Reading the interface of a minibinder, edit by edit

The target is a resolvase/invertase-type recombinase catalytic domain-containing protein from Kribbella, possibly a single domain of it: MTDYTRPLLLGYARRDLYLSDQHVARLKAELTKFAAVEGFAMGSTYVEHRESAPAAFNAMVDSIHRYELTAVVIPDWRHLALIGDPERIKQEFERVTGARFMLYDPGP

The starting design is a 77-residue minibinder: PSEAVEEIVEFIRRNPVYTLAFLKEKLKDYSDEEKVRIAKEVIRKYGQEFPMSAVFQLNLFLAMNGAGDYTFKPKRR

The target site is mostly helical, mixing hydrophobic residues (Phe57, Val61, Phe93, Val96) with polar and charged ones (Asn58, Asp62, His65, Arg88, Glu92, Arg95). The binder meets it mainly through helix 4 and its loops. All structures and binding effects here come from computation, not measurement. Each candidate edits the binder and is compared with the parent sequence, the best design so far.

Would p.Lys24Ile with p.Thr71Val make a stronger or a weaker candidate?

Prediction: Neither; it seems equivalent. Position 24, in helix 2, gives up a faint touch on target Ile83. In the binder's tail, Val71 trades threonine's hydrogen bond to target Arg95 for packing against Arg95 and Val96. The parent sequence stays, as it does after any tie.

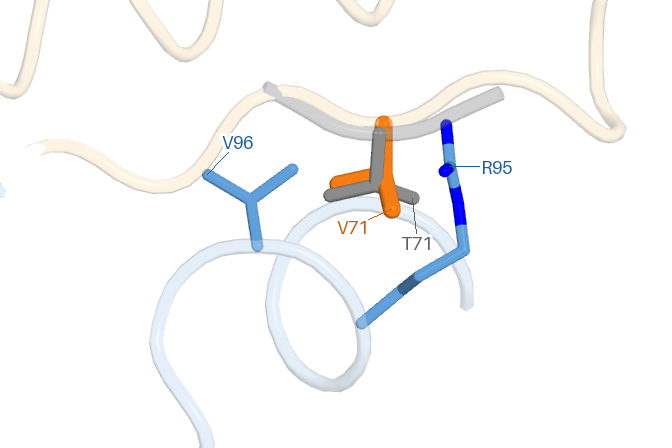
Binder edit p.Thr71Val beside target Arg95 and Val96, with the old side chain gray, the new one orange and target residues blue. Only one of the repeated predictions is pictured each time, with dashes for its possible hydrogen bonds; some don't hold up in repeat predictions, and the text doesn't count them.

Is p.Phe56Tyr with p.Met64Phe an improvement over the parent sequence?

Prediction: No, it's on par. Both sit in helix 4. Tyr56 keeps the ring's contacts with target Phe57, Glu92 and Phe93 and adds Val61 and Val96. Position 64 shifts from grazing target Arg88 to resting on Ile83 and Gly84. Losses elsewhere, including binder Lys73's hydrogen bond, may offset these gains.

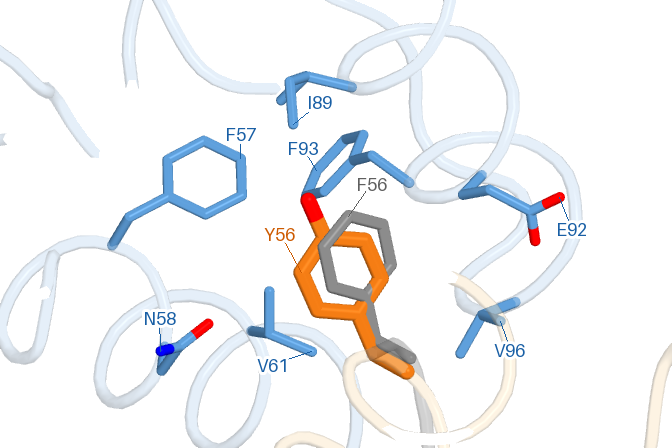
Edit p.Phe56Tyr among target Phe57, Val61, Glu92, Phe93 and Val96.

What is the call on p.Leu60Glu: keep, cut, or indifferent?

Prediction: Cut; modelled binding worsens sharply. Binder Leu60, in helix 4, lies against target Arg88 and Glu92. The candidate cannot be reliably placed on the target, so its new contacts are unknown. Glutamate plausibly sacrifices nonpolar packing and repels Glu92.

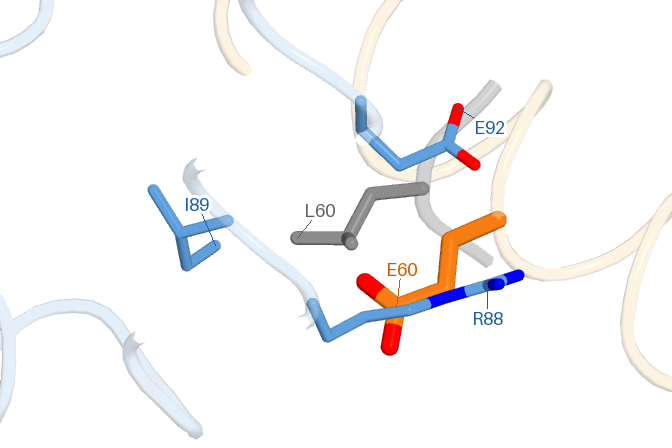
Edit p.Leu60Glu beside target Arg88, Ile89 and Glu92.

Would p.Tyr18Phe with p.Ala63Met strengthen or weaken predicted binding?

Prediction: Weaken it greatly. Binder loop residue Tyr18 rests on target Ala53, while Ala63 in helix 4 just reaches target Arg88 and Glu92. No dependable binding arrangement emerges. The lost hydroxyl or the added bulk could be responsible.

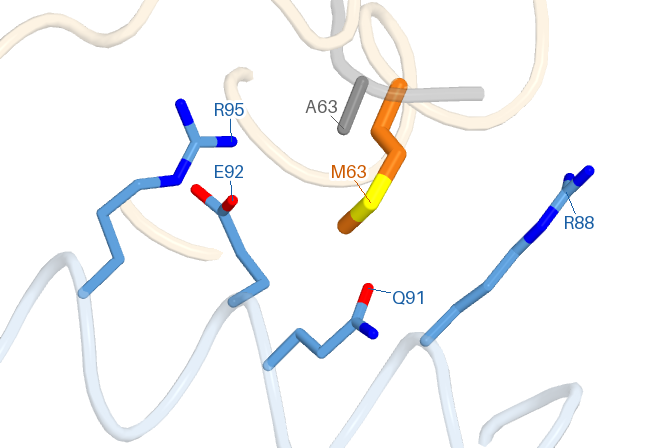
Edit p.Ala63Met near target Arg88, Gln91, Glu92 and Arg95.

Does p.Phe56His with p.Leu60Ile improve on the parent sequence?

Prediction: No, it's a large step backward. The original side chains together cover target Phe57, Arg88, Glu92 and Phe93. Histidine is smaller and more polar than phenylalanine, and isoleucine branches closer to the backbone than leucine. Either might spoil the fit, though the new geometry is uncertain.

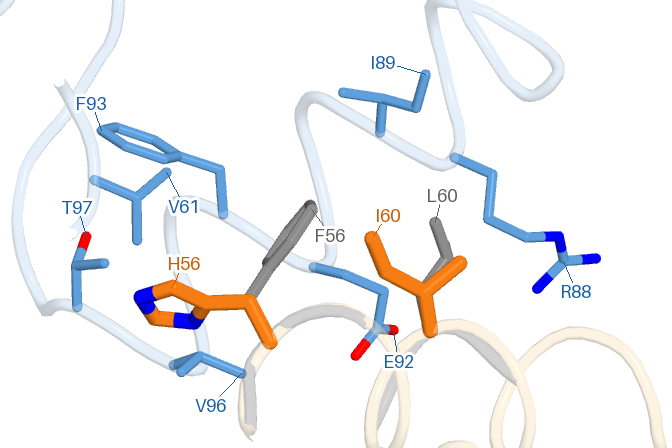
Edits p.Phe56His and p.Leu60Ile, overlaid on the parent's pose, near target Arg88, Glu92 and Phe93.

Keep, cut, or indifferent on p.Met64Lys?

Prediction: Cut; computed binding worsens. Lysine, like methionine, only grazes target Arg88, and binder Gly68 loses its backbone hydrogen bond to target Arg95. Repulsion from Arg88 is a reasonable inference, since like charges need not touch to repel.

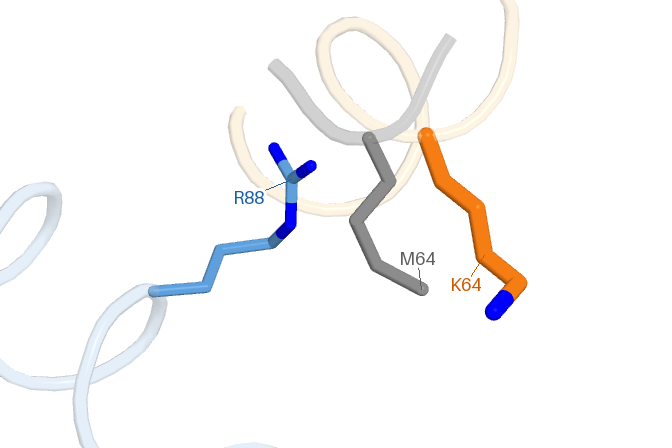
Edit p.Met64Lys beside target Arg88.

Would p.Ser53Asn with p.Lys73Leu be a stronger or a weaker candidate?

Prediction: Much weaker, it seems. Binder Ser53, in helix 4, nestles against target Asn58 and Val61 and hydrogen-bonds to Asp62 through both backbone and side chain. The tail's Lys73 bonds to target Arg95's backbone and leans on Val96. Both edits change hydrogen-bonding groups, and with no trustworthy structure, neither can be singled out.

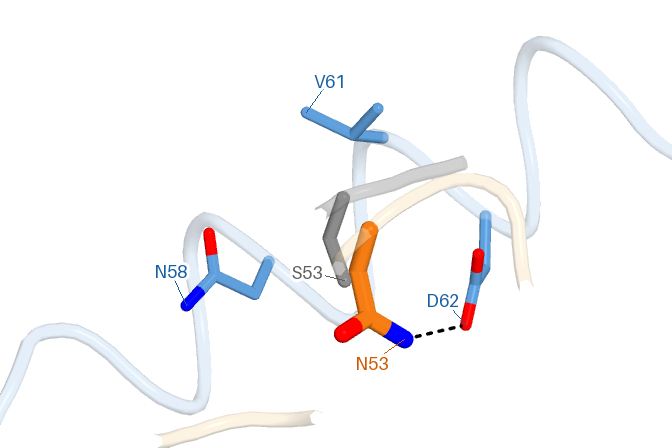
Edit p.Ser53Asn beside target Asn58, Val61 and Asp62.

Is p.Val17Ser with p.Met52Glu an improvement?

Prediction: No, it's a major setback. Binder loop residue Val17 skims target Pro54, Ala55 and Asn58, while Met52 in helix 4 sits against target Val61, His65 and Val96. The candidate's placement is unresolved. A carboxylate near those valines and target Asp62 is probably costly, but the serine may contribute.

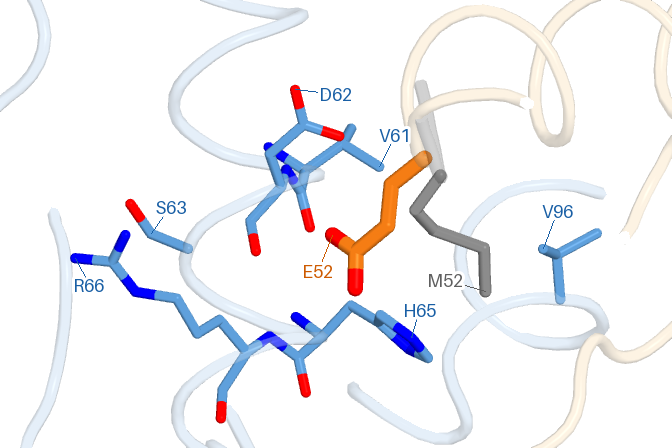
Edit p.Met52Glu, overlaid on the parent's pose, near target Val61, Asp62, His65 and Val96.

What is the call on p.Ala63Ile with p.Tyr70Leu?

Prediction: Cut; expected binding worsens. Binder Ala63 lightly touches target Arg88 and Glu92, and the tail's Tyr70 hydrogen-bonds to target Arg95 through its backbone. Leucine could make that bond too, so crowding at 63 is a plausible cause, though no reliable complex confirms it.

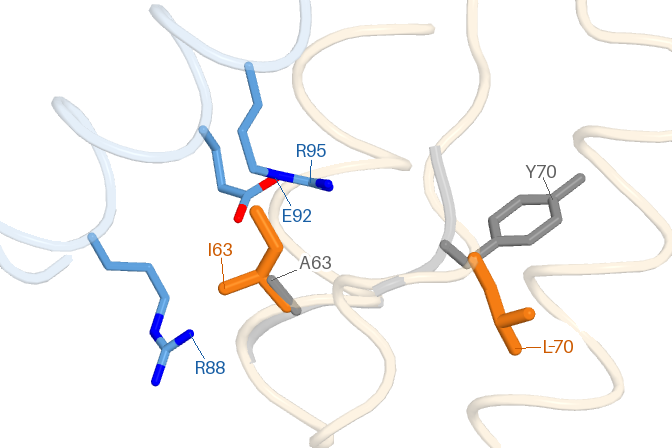
Edits p.Ala63Ile and p.Tyr70Leu, overlaid on the parent's pose, near target Arg88, Glu92 and Arg95.

Would p.Ser53Arg alone make a stronger or a weaker candidate?

Prediction: Weaker, it seems. Arginine could in principle pair with target Asp62, yet no convincing fit appears. Serine's compact hydrogen bonding to Asp62, close against target Asn58 and Val61, probably matters more than an opposite charge.

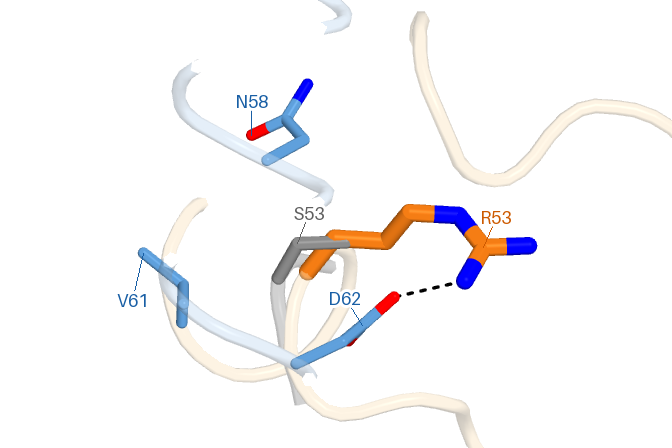
Edit p.Ser53Arg beside target Asn58, Val61 and Asp62.

Is p.Tyr70Glu an improvement over the parent sequence?

Prediction: No, it's level. Glu70 makes no lasting target contact, and binder positions 68, 70 and 73 lose their hydrogen bonds to target Arg95. Binder Asn59 gains one to target Glu92, and binder Phe56 reaches target Val96, perhaps compensating.

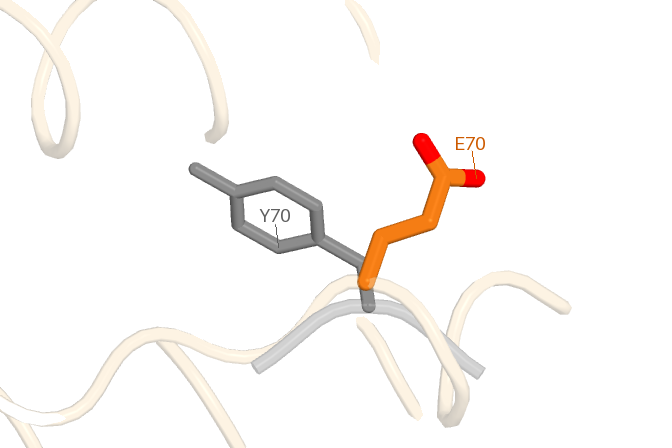
Edit p.Tyr70Glu, with the old binder overlaid on the new pose and no target residue near enough to draw.

Keep, cut, or indifferent on p.Leu20Phe with p.Gln57Leu?

Prediction: Cut; modelled binding falls steeply. Binder Leu20, in helix 2, contacts target Ile83, and Gln57 in helix 4 brushes target Asn58. The new contacts cannot be established. The larger ring may fit poorly, or leucine may be an unsuitable neighbour for polar Asn58.

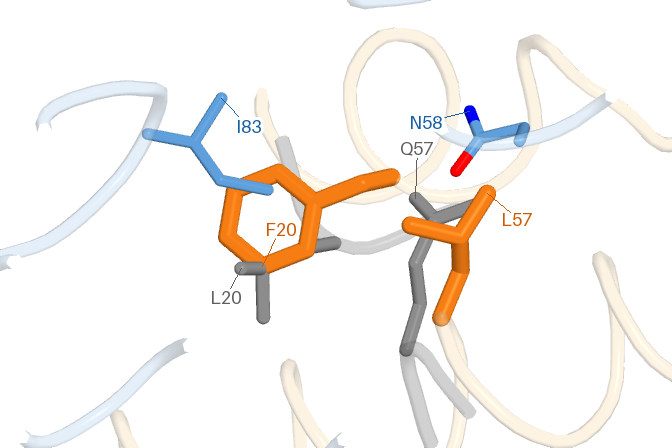
Edits p.Gln57Leu and p.Leu20Phe beside target Asn58 and Ile83.

Would p.Ala63Val with p.Pro74Ser strengthen or weaken predicted binding?

Prediction: Weaken it. The original contacts are faint, binder Ala63 with target Arg88 and Glu92 and the tail's Pro74 with target His65, and the new arrangement is uncertain. Contacts explain little here, although valine suits helices less well than alanine, and losing proline may loosen the tail.

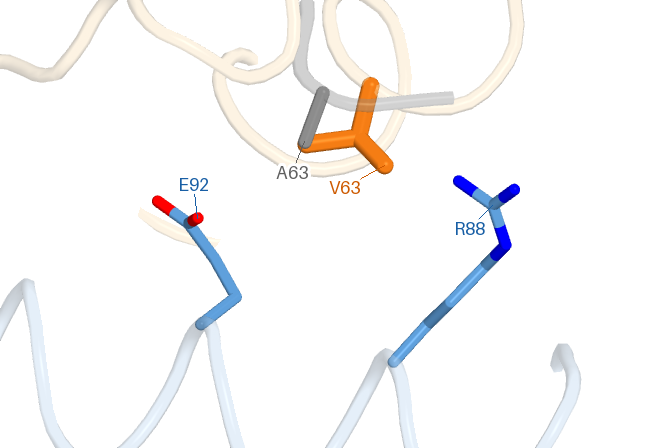
Edit p.Ala63Val beside target Arg88 and Glu92.

Does p.Phe56Val with p.Lys73Tyr improve the design?

Prediction: No, it's far worse. The binder loses both the ring that meets target Phe57 and Phe93 and the amine that bonds to target Arg95's backbone, and it finds no clear position. Valine may be too short to replace the ring, though the edits' effects cannot be separated.

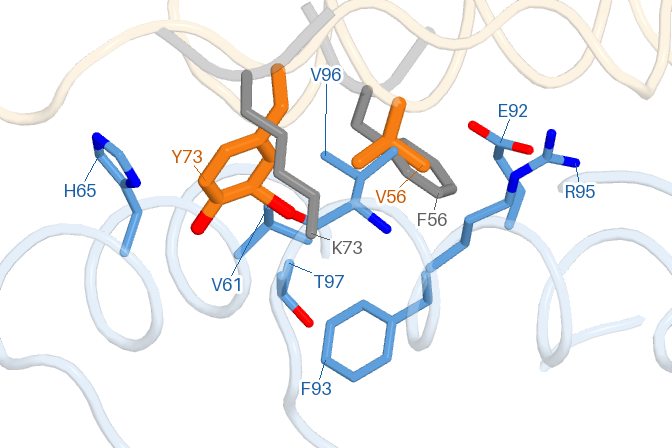
Edits p.Phe56Val and p.Lys73Tyr near target His65, Phe93, Arg95 and Val96.

What is the call on p.Phe56Arg with p.Met64Tyr?

Prediction: Cut; computed binding worsens greatly. The complex is poorly defined, but arginine would bring charge to the hydrophobic target patch that binder Phe56 covers. That seems the likelier culprit, since an earlier candidate tolerates a ring at 64, near target Arg88.

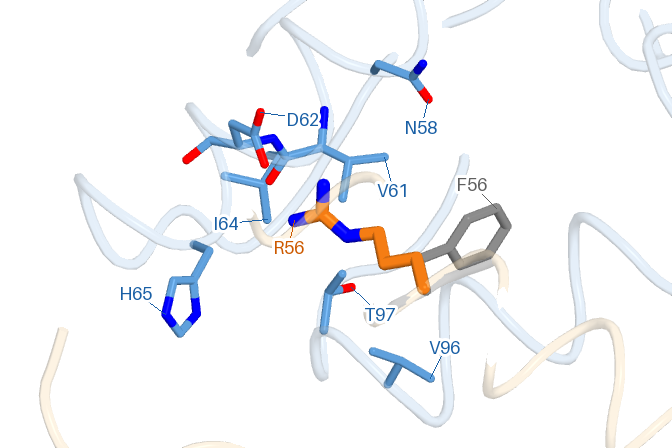
Edit p.Phe56Arg, overlaid on the parent's pose, near target Val61, Asp62, His65 and Val96.

Would p.Leu60Thr be a stronger or a weaker candidate?

Prediction: Far weaker, it seems. No credible pose results. Threonine is shorter, more polar and less suited to a helix, so it probably cannot reproduce leucine's packing along target Arg88 and Glu92. Position 60 is sensitive even without an added charge.

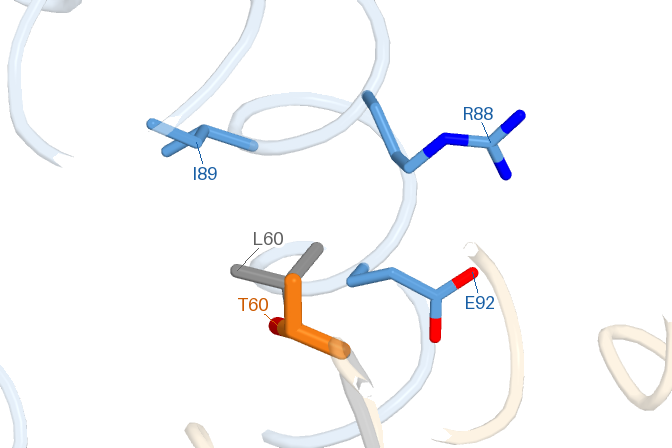
Edit p.Leu60Thr, overlaid on the parent's pose, beside target Arg88, Ile89 and Glu92.

Is p.Gln57Tyr with p.Asp69Val an improvement?

Prediction: No, it's on par. Both positions firm up marginal contacts: Tyr57 lies against target Asn58 and hydrogen-bonds to it, and the tail's Val69 rests on target Arg95. However, binder Leu20 leaves target Ile83, and binder Gly68 and Lys73 lose hydrogen bonds, perhaps cancelling the gains.

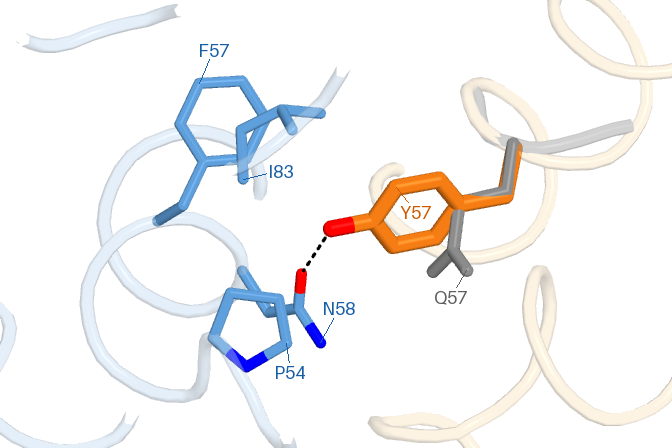
Edit p.Gln57Tyr near target Pro54, Phe57, Asn58 and Ile83.

Keep, cut, or indifferent on p.Met64Glu with p.Asp69Gly?

Prediction: Keep; modelled binding improves greatly, and this becomes the parent sequence. Direct contacts change little: Glu64 still grazes target Arg88, now also Ile83, and Gly69 still grazes target Arg95. Binder Asn59 gains a hydrogen bond to Arg95 while binder Gly68, Thr71 and Lys73 lose theirs. Attraction between Glu64 and Arg88 would fit the setback with lysine, but glycine also removes a charge and frees the backbone, so neither edit earns sole credit.

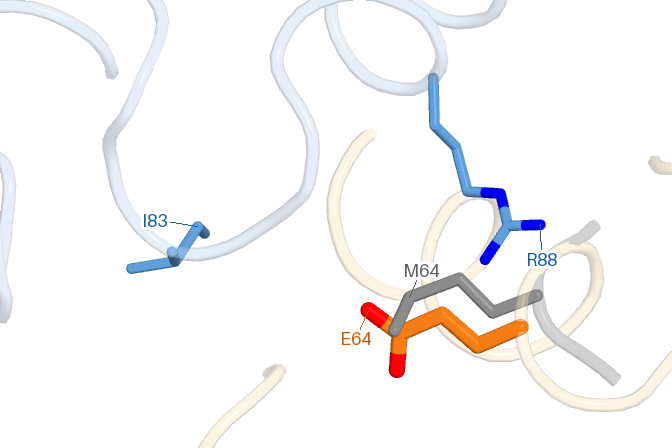
Edit p.Met64Glu beside target Ile83 and Arg88.

Would p.Asn59Leu make this new parent sequence stronger or weaker?

Prediction: Stronger, it seems, and the edit is kept. This helix 4 position loses its hydrogen bond to target Arg95 but stays against Val96, where a hydrophobic side chain is plausibly the better match. Binder Gly69 and Thr71 pick up hydrogen bonds to Arg95, while binder Met52 slips off target Val61.

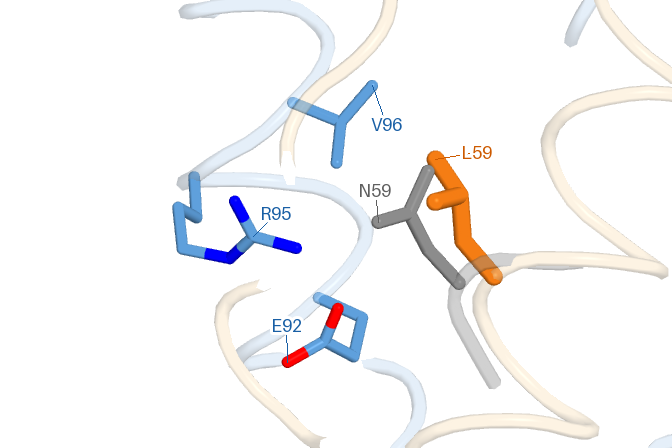
Edit p.Asn59Leu beside target Glu92, Arg95 and Val96.

The best design overall carries p.Asn59Leu, p.Met64Glu and p.Asp69Gly. Its interface is confidently modelled, and it is predicted to bind far better than the start.

Final sequence: PSEAVEEIVEFIRRNPVYTLAFLKEKLKDYSDEEKVRIAKEVIRKYGQEFPMSAVFQLLLFLAENGAGGYTFKPKRR

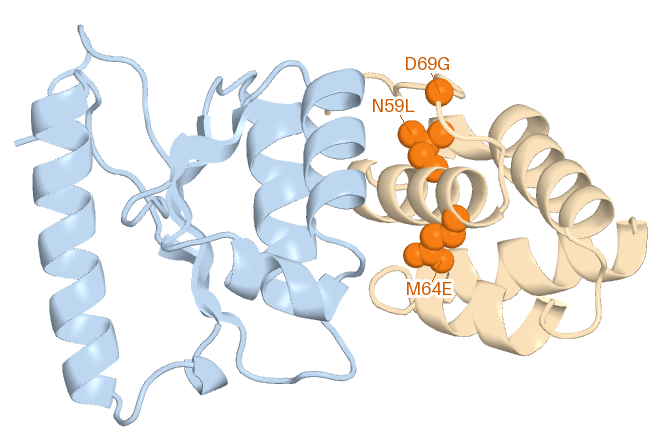
The whole final complex, with the target pale blue, the binder pale orange and side chains that differ from the start as orange spheres.

For this target, the predictions favor a binder helix with a hydrophobic face: Met52 against target His65 and Val96, phenylalanine or perhaps tyrosine at 56 against target Phe57 and Phe93, Leu59 on target Val96, and Leu60 on target Ile89 and Glu92. Alongside these, they favor a small serine at 53 to bond with target Asp62, and glutamate at 64 near target Arg88 together with glycine at 69. The tail's individual hydrogen bonds to target Arg95 appear exchangeable.

The predictions argue against glutamate or threonine at binder position 60, arginine at 53 and lysine at 64. On the less certain evidence of paired edits, they also discourage charge at 52, a small or strongly polar residue at 56, and enlarging the alanine at 63.